Minibinder design against the Meira miltonrushii ABM domain-containing protein

The starting design is an 86-residue helical minibinder that lays its second helix against the ABM domain-containing protein of Meira miltonrushii, with its third helix along the target's N-terminal loop. All structures and binding effects described here are computed predictions, not laboratory measurements.

Target sequence: MSLGPNFLGKTPGPDSGPFSAVANITAKSESDLKEIMPLLLAVQKNANSNNEPDCTEYKVIQAHDDPLAIVVYEQYNSADALSFHYNQEDFQKFAKAAGEKTSVAHLRFYKHITQ

Starting binder: EKITKDELMEILHKKLKKQLGKYLRGLLWFFIGKLLSIDKPEEITEFAREFAREAIENSDGIIDKEAFEEAIEEIIDMVIEYKKNN

This is the structural model for those sequences.
């Protein structure tokens, strides 16, 4: 399975409060990474801007021991904020390029532990 | 019949977008790109049907199951035919 068990849209319910997402993205090659990384960084810039006021964290990070292995740590105030993020032009451009250039793309959503 | 990869991707995206609620729309390009990266017809079929199964489960009855499964089977056929010709 190349997408993993949570990739296919088992999102927090519509009444969910803030939650986090962790995306694990491994490029198939260094040339593939060079093609998709600028697009992903554009996504990061837009997500951290006033264009996405309910995306409260978006950070692209690279594994120390595997330059092809990327993690994106994300936080959203609501499921609607997540849906809004996925409809941004920069995200769709990244996603259109990334599907065939990644060997791993797994996404999991995490509730915040309170108290 | 003789369409480009980009034209096929747009067609598949439109078909899936019509069938899905807002929760899955943003991830459709990843699914389409992954589907097009698979060479073996049996693996294309298995991958697409698992995607459909998970999408239906996540929709809790919002998606028209029969229409969606029919769209997925059409997509499988289109991808397999594309791969034969390209």
């Amino acid at each position: 399975m190349s997408l993993g068990p949570n990739f296919l849209g088992k999102t927090p319910g519509p009444d969910s409060g803030p939650f986090s997402a962790v995306a694990n993205i491994t490029a198939k090659s260094e040339s593939d990474l060079k093609e998709i990384m600028p697009l992903l960084l554009a996504v990061q810039k837009n997500a951290n801007s006033n264009n996405e006021p309910d995306c409260t964290e978006y950070k692209v990070i690279q594994a120390h021991d595997d330059p092809l292995a990327i993690v994106v740590y994300e936080q959203y105030n609501s499921a609607d904020a997540l849906s809004f993020h996925y409809n941004q032009e920069d995200f769709q451009k990244f996603a259109k390029a990334a599907g065939e250039k990644t060997s791993v793309a797994h996404l999991r959503f995490y509730k915040h532990i309170t108290q | 019949e003789k369409i480009t990869k980009d034209e096929l991707m747009e067609i598949l995206h439109k078909k899936l977008k019509k069938q899905l609620g807002k929760y899955l729309r943003g991830l459709l390009w990843f699914f389409i790109g992954k589907l097009l990266s698979i060479d073996k017809p049996e693996e294309i079929t298995e991958f697409a049907r698992e995607f459909a199964r998970e999408a239906i489960e996540n929709s809790d009855g919002i998606i028209d199951k029969e229409a969606f499964e029919e769209a997925i089977e059409e997509i499988i056929d289109m991808v397999i035919e594309y791969k034969k010709n390209n």

On binder helix 2, Leu27 rests against target Phe7, Tyr86 and Leu107, Trp29 against target Gln92, Ala95 and Lys96, and Phe30 among target Phe7, Phe94, Ala95, Ala98 and Ala105. From helix 1, Lys5 and Glu10 form salt bridges with target Glu100 and Lys96. Each design below changes the template, the best binder so far, and is judged against it.

With K34A, predicted affinity stays about where it was. Lys34, on helix 2, touches target Leu3 and Gly99 and hydrogen-bonds to the Thr102 backbone, whereas alanine meets only target Met1. A new salt bridge from binder Asp60 to target Lys10 may offset the loss. Only improvements are kept, so the template is unchanged.

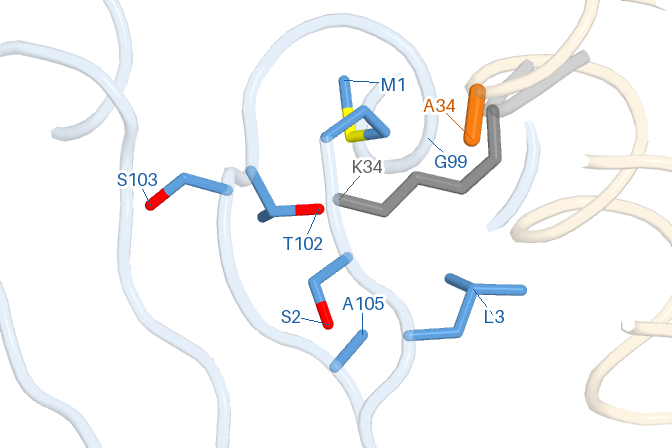
K34A near target Met1, Leu3, Gly99 and Thr102, with the old side chain gray, the new one orange and target residues blue. Here and below, any dashes link polar atoms that lie close in one sampled model; the description keeps to bonds found in a majority of the models.

The effect of F47A on modelled binding is roughly neutral. Removing this helix 3 ring ends its packing against target Met1 and Leu3, suggesting that this contact with the target's N-terminal tip contributes little.

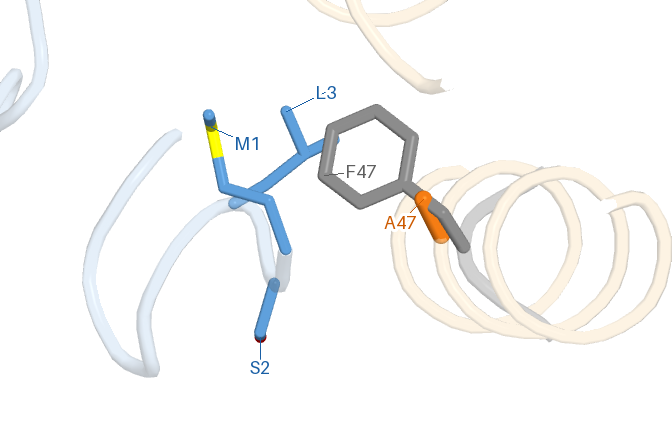
F47A beside target Met1, Ser2 and Leu3.

When L27Y and G33R are made together on helix 2, computed binding goes down sharply. In the template, Leu27 lies against hydrophobic side chains and Gly33 just grazes target Gly99 and Glu100. The new design cannot be placed reliably on the target. Either larger residue might prevent close approach, but their effects cannot be separated.

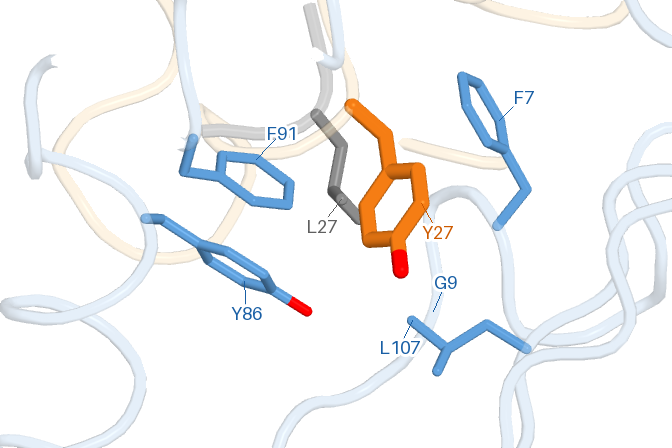
L27Y among target Phe7, Tyr86, Phe91 and Leu107.

L24W appears to have little effect on predicted binding. Leucine and tryptophan both rest on target Leu8 from this helix 2 position, so the extra bulk finds no new partner.

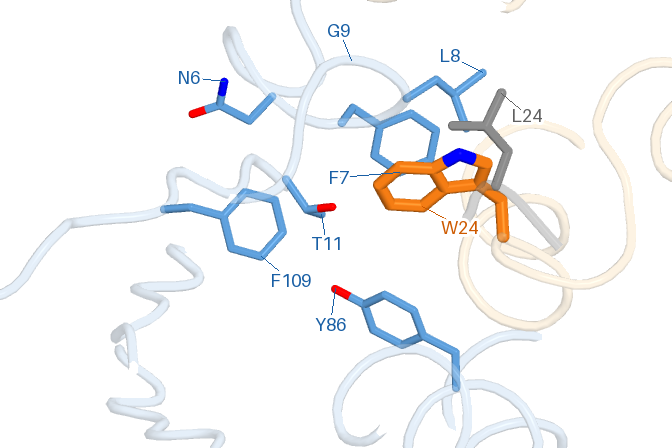
L24W near target Phe7, Leu8 and Thr11.

With K34S, modelled affinity is about the same. Serine gives up the lysine's contacts and hydrogen-bonds to the backbone of target Gly99. As with alanine, the lysine's length and charge seem dispensable.

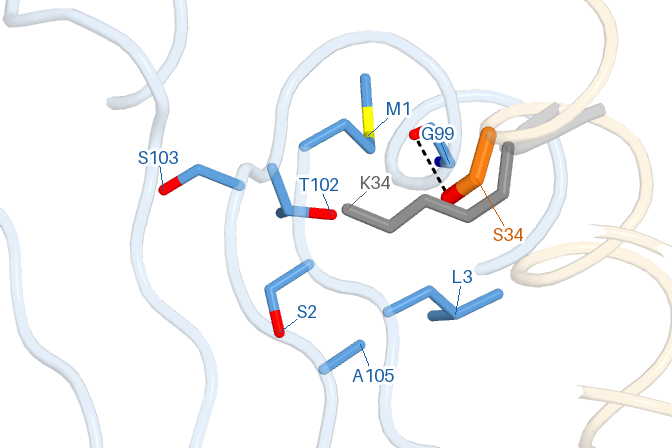
K34S near target Leu3, Gly99 and Thr102.

The effect of Y23L on predicted binding is an improvement. Tyr23, on helix 2, only skims target Thr11, Pro14 and Ala79, while leucine settles against Thr11, Leu82 and Tyr86. The smaller, branched side chain probably fits this largely hydrophobic patch better, outweighing a lost contact between binder Leu27 and target Phe7. This design becomes the template.

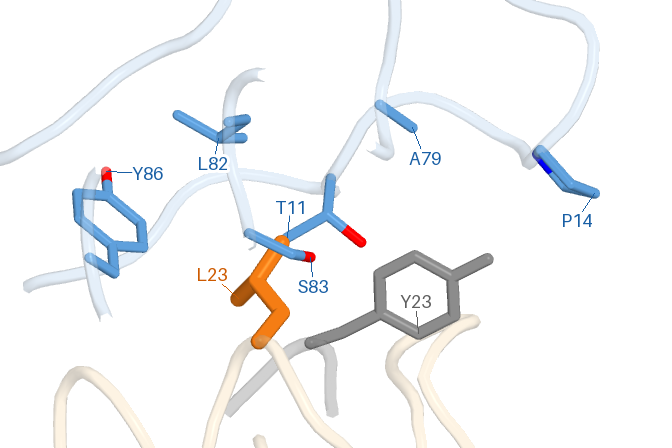
Y23L among target Thr11, Ala79, Leu82 and Tyr86.

When L23D and F30W are combined, computed binding goes down. Aspartate trades the leucine's packing for contact and a hydrogen bond with target Ser83. Tryptophan stays in the Phe30 pocket, leaving target Phe7 but reaching Ile25 and Phe94 and hydrogen-bonding to Thr102. Placing a charge at the hydrophobic patch is a plausible cost, though neither change is tested alone.

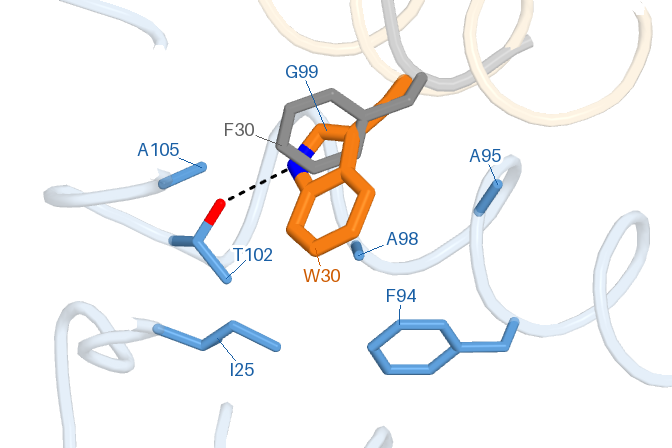
F30W among target Ile25, Phe94, Ala95, Thr102 and Ala105.

G26L appears to impair predicted binding severely. Gly26, on helix 2, hydrogen-bonds through its backbone to target Gln92. Leucine instead presses on target Tyr86 and Leu107, while binder Leu23 and Leu27 both lose contact with Tyr86. The added side chain seems to displace its neighbours.

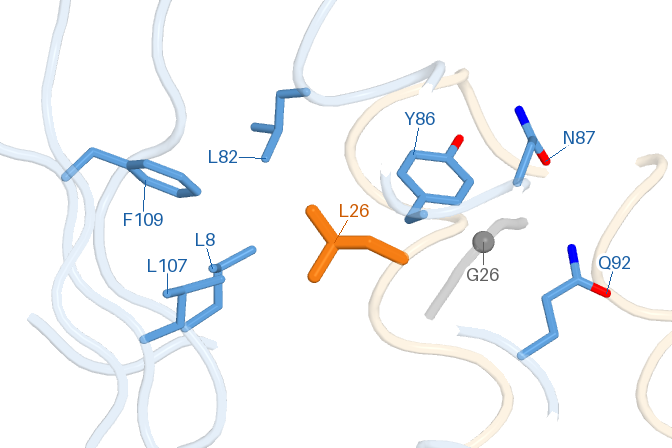
G26L near target Tyr86, Gln92 and Leu107.

With G33N, modelled affinity falls. Where glycine made only light contact, asparagine meets target Gly99 and hydrogen-bonds to the Ala95 backbone. The binder shifts, and its Phe30 moves off target Ala98 and Gly99 toward Phe91 and Phe94, suggesting that the original arrangement has little room here.

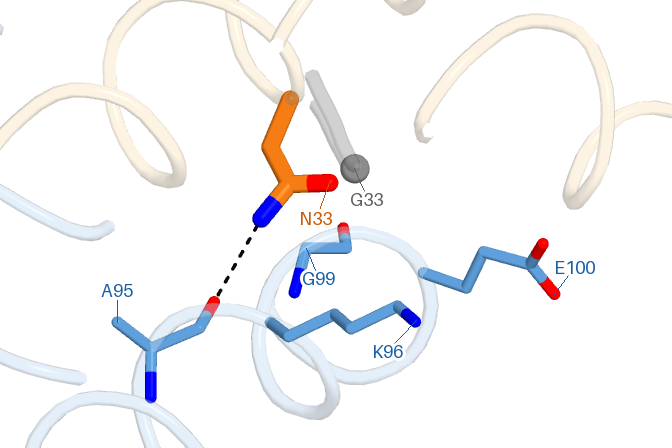
G33N beside target Ala95, Gly99 and Glu100.

The effect of G26D on computed binding is a large reduction. Aspartate still hydrogen-bonds to target Gln92, but the binder moves, its Lys22 losing target Ser83 and Asn87 and its Leu23 losing target Leu82. Since nonpolar and charged replacements both do badly, glycine's small size is probably what matters.

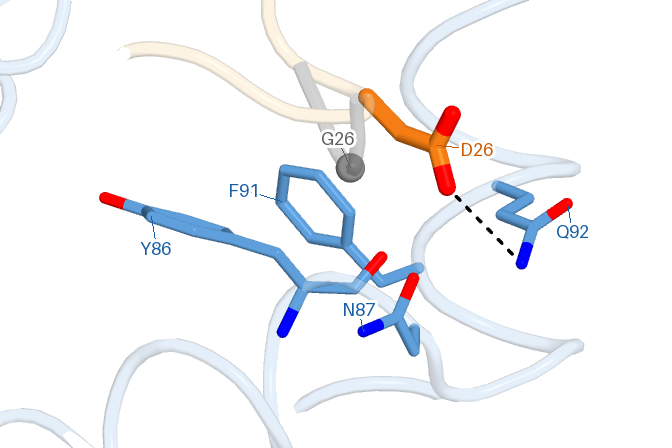
G26D near target Tyr86, Asn87, Phe91 and Gln92.

When F51Y is made on helix 3, predicted binding essentially stays put. Either ring lies against target Phe7, and the added hydroxyl finds no partner on the target.

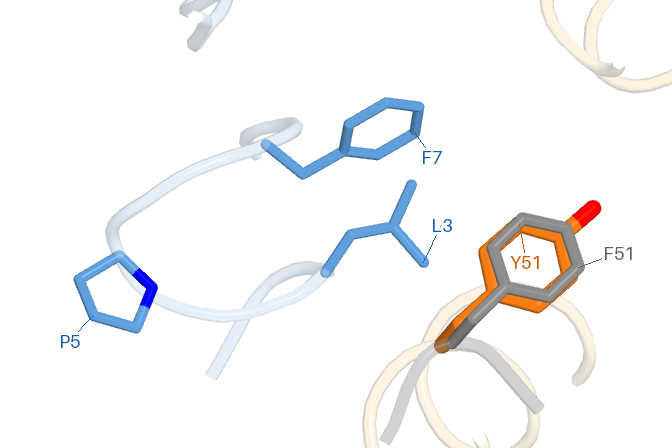
F51Y beside target Leu3, Pro5 and Phe7.

E54Q with A55M appears to improve modelled binding. On helix 3, Glu54 touches target Asn6 and bonds to its backbone, whereas glutamine rests on Phe7 and bonds to the backbone of Phe7 and Leu8. An amide can both donate and accept hydrogen bonds, which may suit this loop. Methionine reaches target Leu8 where alanine had no lasting contact, and binder Asn58 also bonds to the Leu8 backbone. The two changes cannot be credited separately, and both enter the template alongside Y23L.

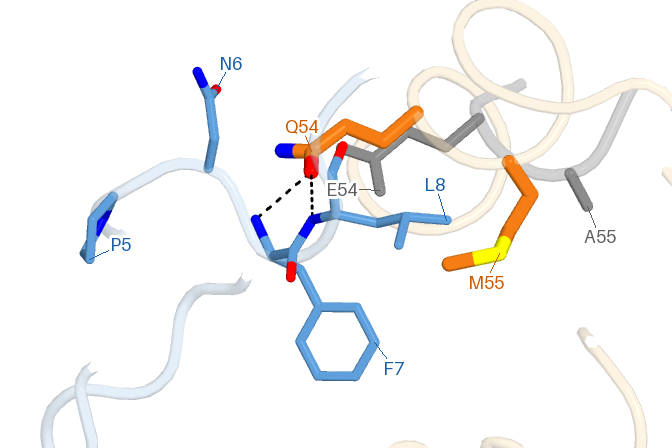
E54Q and A55M along target Asn6, Phe7 and Leu8.

With D60N, predicted affinity falls. Asp60, in a binder loop, only brushes target Thr11, while asparagine hydrogen-bonds to it. The contacts do not explain the drop, though losing a negative charge near target Lys10 might.

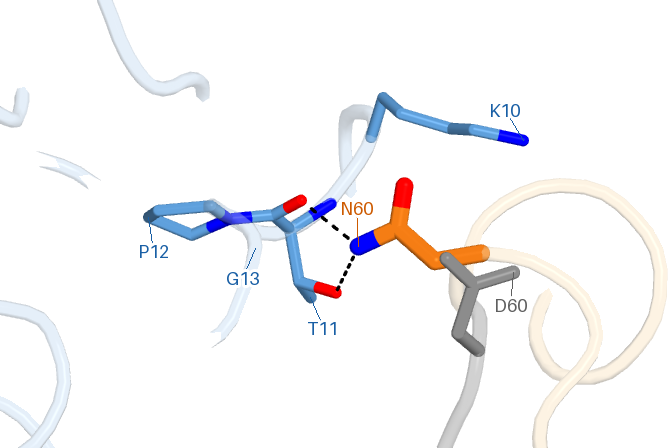
D60N near target Lys10 and Thr11, with the old binder overlaid on the new pose.

The effect of L24Y on computed binding is a large reduction. Leu24 now only grazes target Leu8, whereas tyrosine lies against Leu8 and Thr11 and hydrogen-bonds to the latter. Meanwhile binder Leu23 loses target Tyr86, and binder Gly26 swaps its bond to target Gln92 for one to the Tyr86 backbone. Tryptophan was tolerated on an earlier template, so this rearrangement may matter more than size alone.

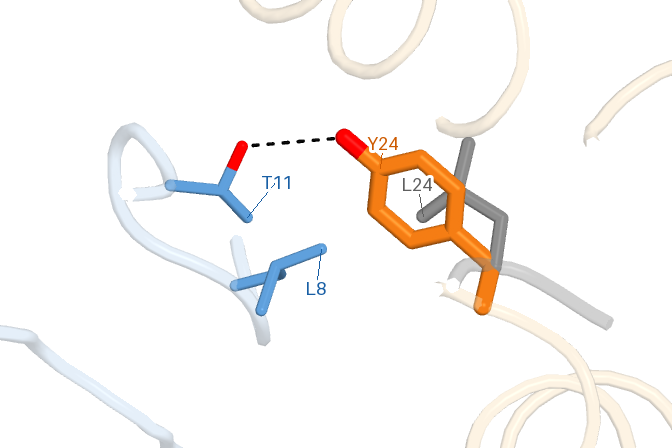
L24Y beside target Leu8 and Thr11.

When M9Y accompanies L24Y, predicted binding goes down steeply. Met9, on helix 1, skims target Lys96, while tyrosine touches and hydrogen-bonds to target Glu100. Tyr24 again meets target Leu8 and Thr11, and binder Leu23 loses target Leu82 and Tyr86. The new helix 1 contact evidently does not rescue L24Y.

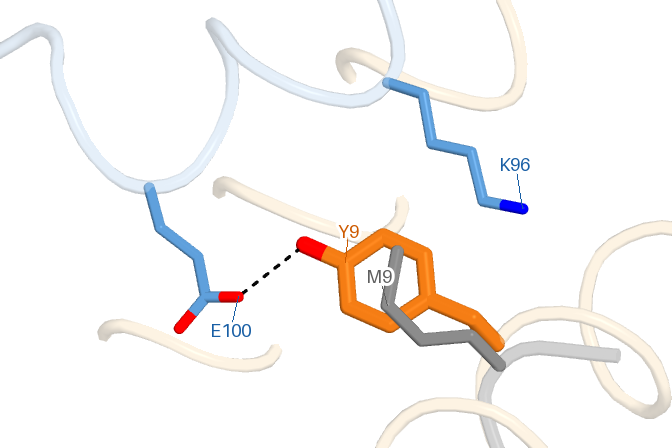
M9Y near target Lys96 and Glu100.

R25Q with D60N appears to impair modelled binding. Arg25, on helix 2, lightly touches target Asn87, and glutamine keeps no stable contact. Asn60 again hydrogen-bonds to target Thr11. The result resembles D60N alone, so it says little about position 25.

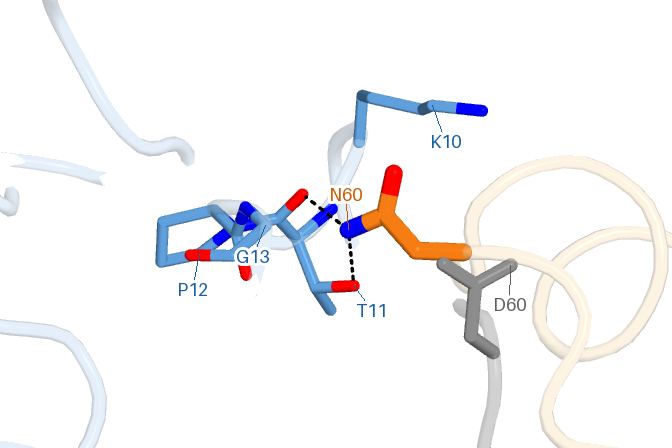
D60N beside target Lys10, Thr11 and Pro12.

With L23Y, predicted affinity falls sharply. The restored tyrosine meets target Thr11 and Ser83 and hydrogen-bonds to the Pro12 backbone, but gives up the leucine's packing on Leu82 and Tyr86. Binder Gly26 also loses its bond to target Gln92. This reversal supports the importance of the hydrophobic fit at position 23.

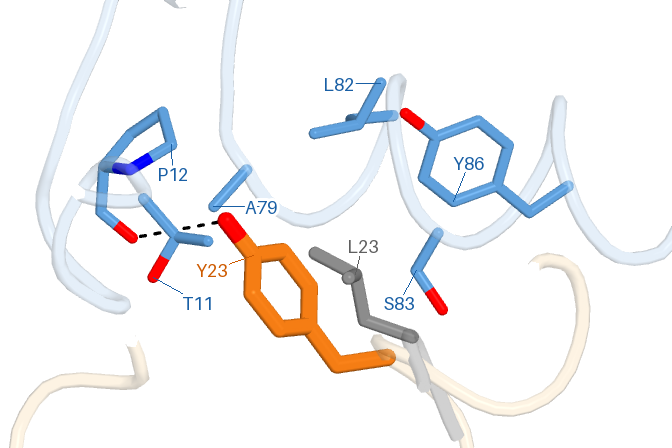
L23Y among target Thr11, Pro12, Leu82, Ser83 and Tyr86.

The effect of K40S with D60N on computed binding is a reduction. Neither lysine nor serine at loop position 40 holds a contact with the target, and Asn60 merely brushes target Lys10 where aspartate brushed Thr11. D60N designs thus fare worse with or without the Thr11 bond, consistent with a role for the charge.

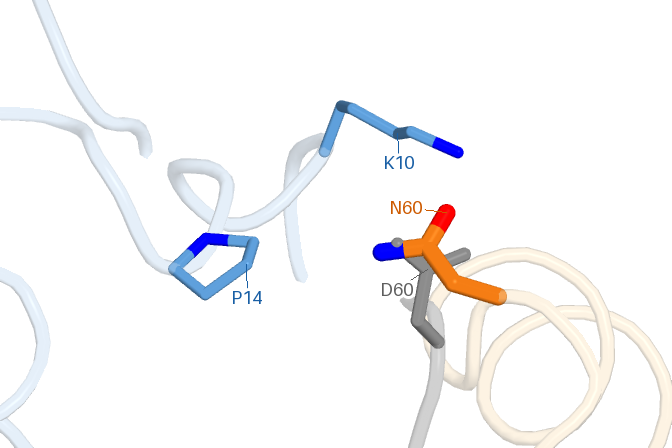
D60N near target Lys10 and Pro14.

When L24Y is paired with R25Q, predicted binding goes far down. Both positions exchange light contacts for packing and hydrogen bonds, Tyr24 bonding to target Thr11 and Gln25 to target Asn87. Yet binder Leu23 loses target Tyr86, as in every L24Y design, and the added bonds apparently cannot compensate.

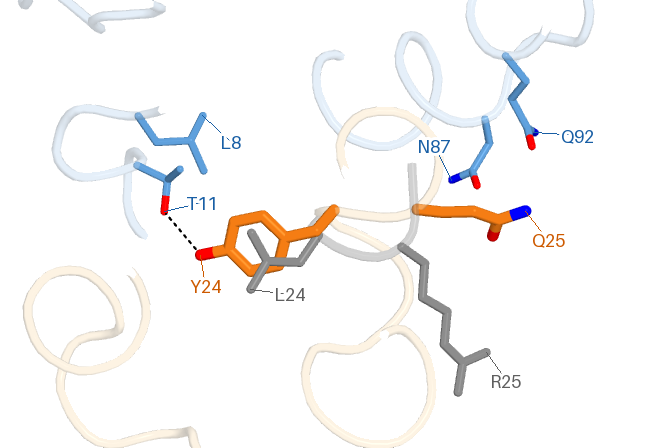
L24Y and R25Q near target Leu8, Thr11, Asn87 and Gln92.

The best design overall carries Y23L, E54Q and A55M. It is predicted to bind far better than the starting design, with a confidently modelled interface.

Final binder: EKITKDELMEILHKKLKKQLGKLLRGLLWFFIGKLLSIDKPEEITEFAREFARQMIENSDGIIDKEAFEEAIEEIIDMVIEYKKNN

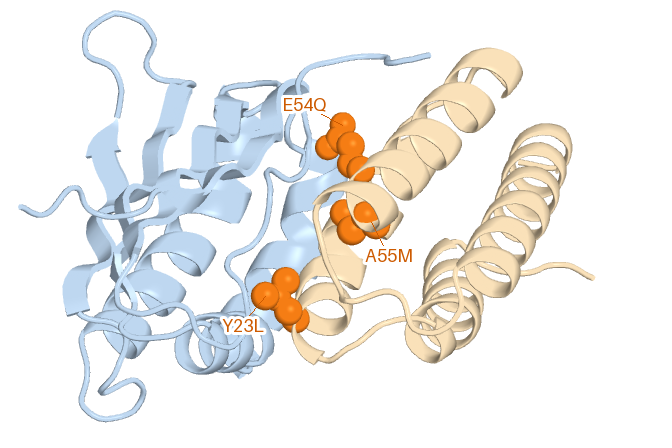
The whole final complex, with the target pale blue, the binder pale orange and the Y23L, E54Q and A55M side chains as orange spheres.

The predictions favor a binder whose helix 2 lies close against the target. They prefer leucine at position 23, against target Leu82 and Tyr86, and glycine at 26 and 33, where space seems tight. Binder Leu27 on target Tyr86 and Phe91, Trp29 on Gln92, Ala95 and Lys96, and Phe30 in the alanine-lined pocket complete the hydrophobic face, though none of these three is changed alone. Along the target's N-terminal loop, the predictions favor the binder's Gln54 and Met55 together, an amide for the backbone and a nonpolar side chain for target Leu8, with aspartate retained at 60. Binder positions 34, 47 and 51 tolerate the changes tried. The things to avoid are added bulk at 26 or 33, tyrosine at 23 or 24, probably a charge at 23, and new hydrogen bonds that come at the expense of packing on target Leu82 and Tyr86.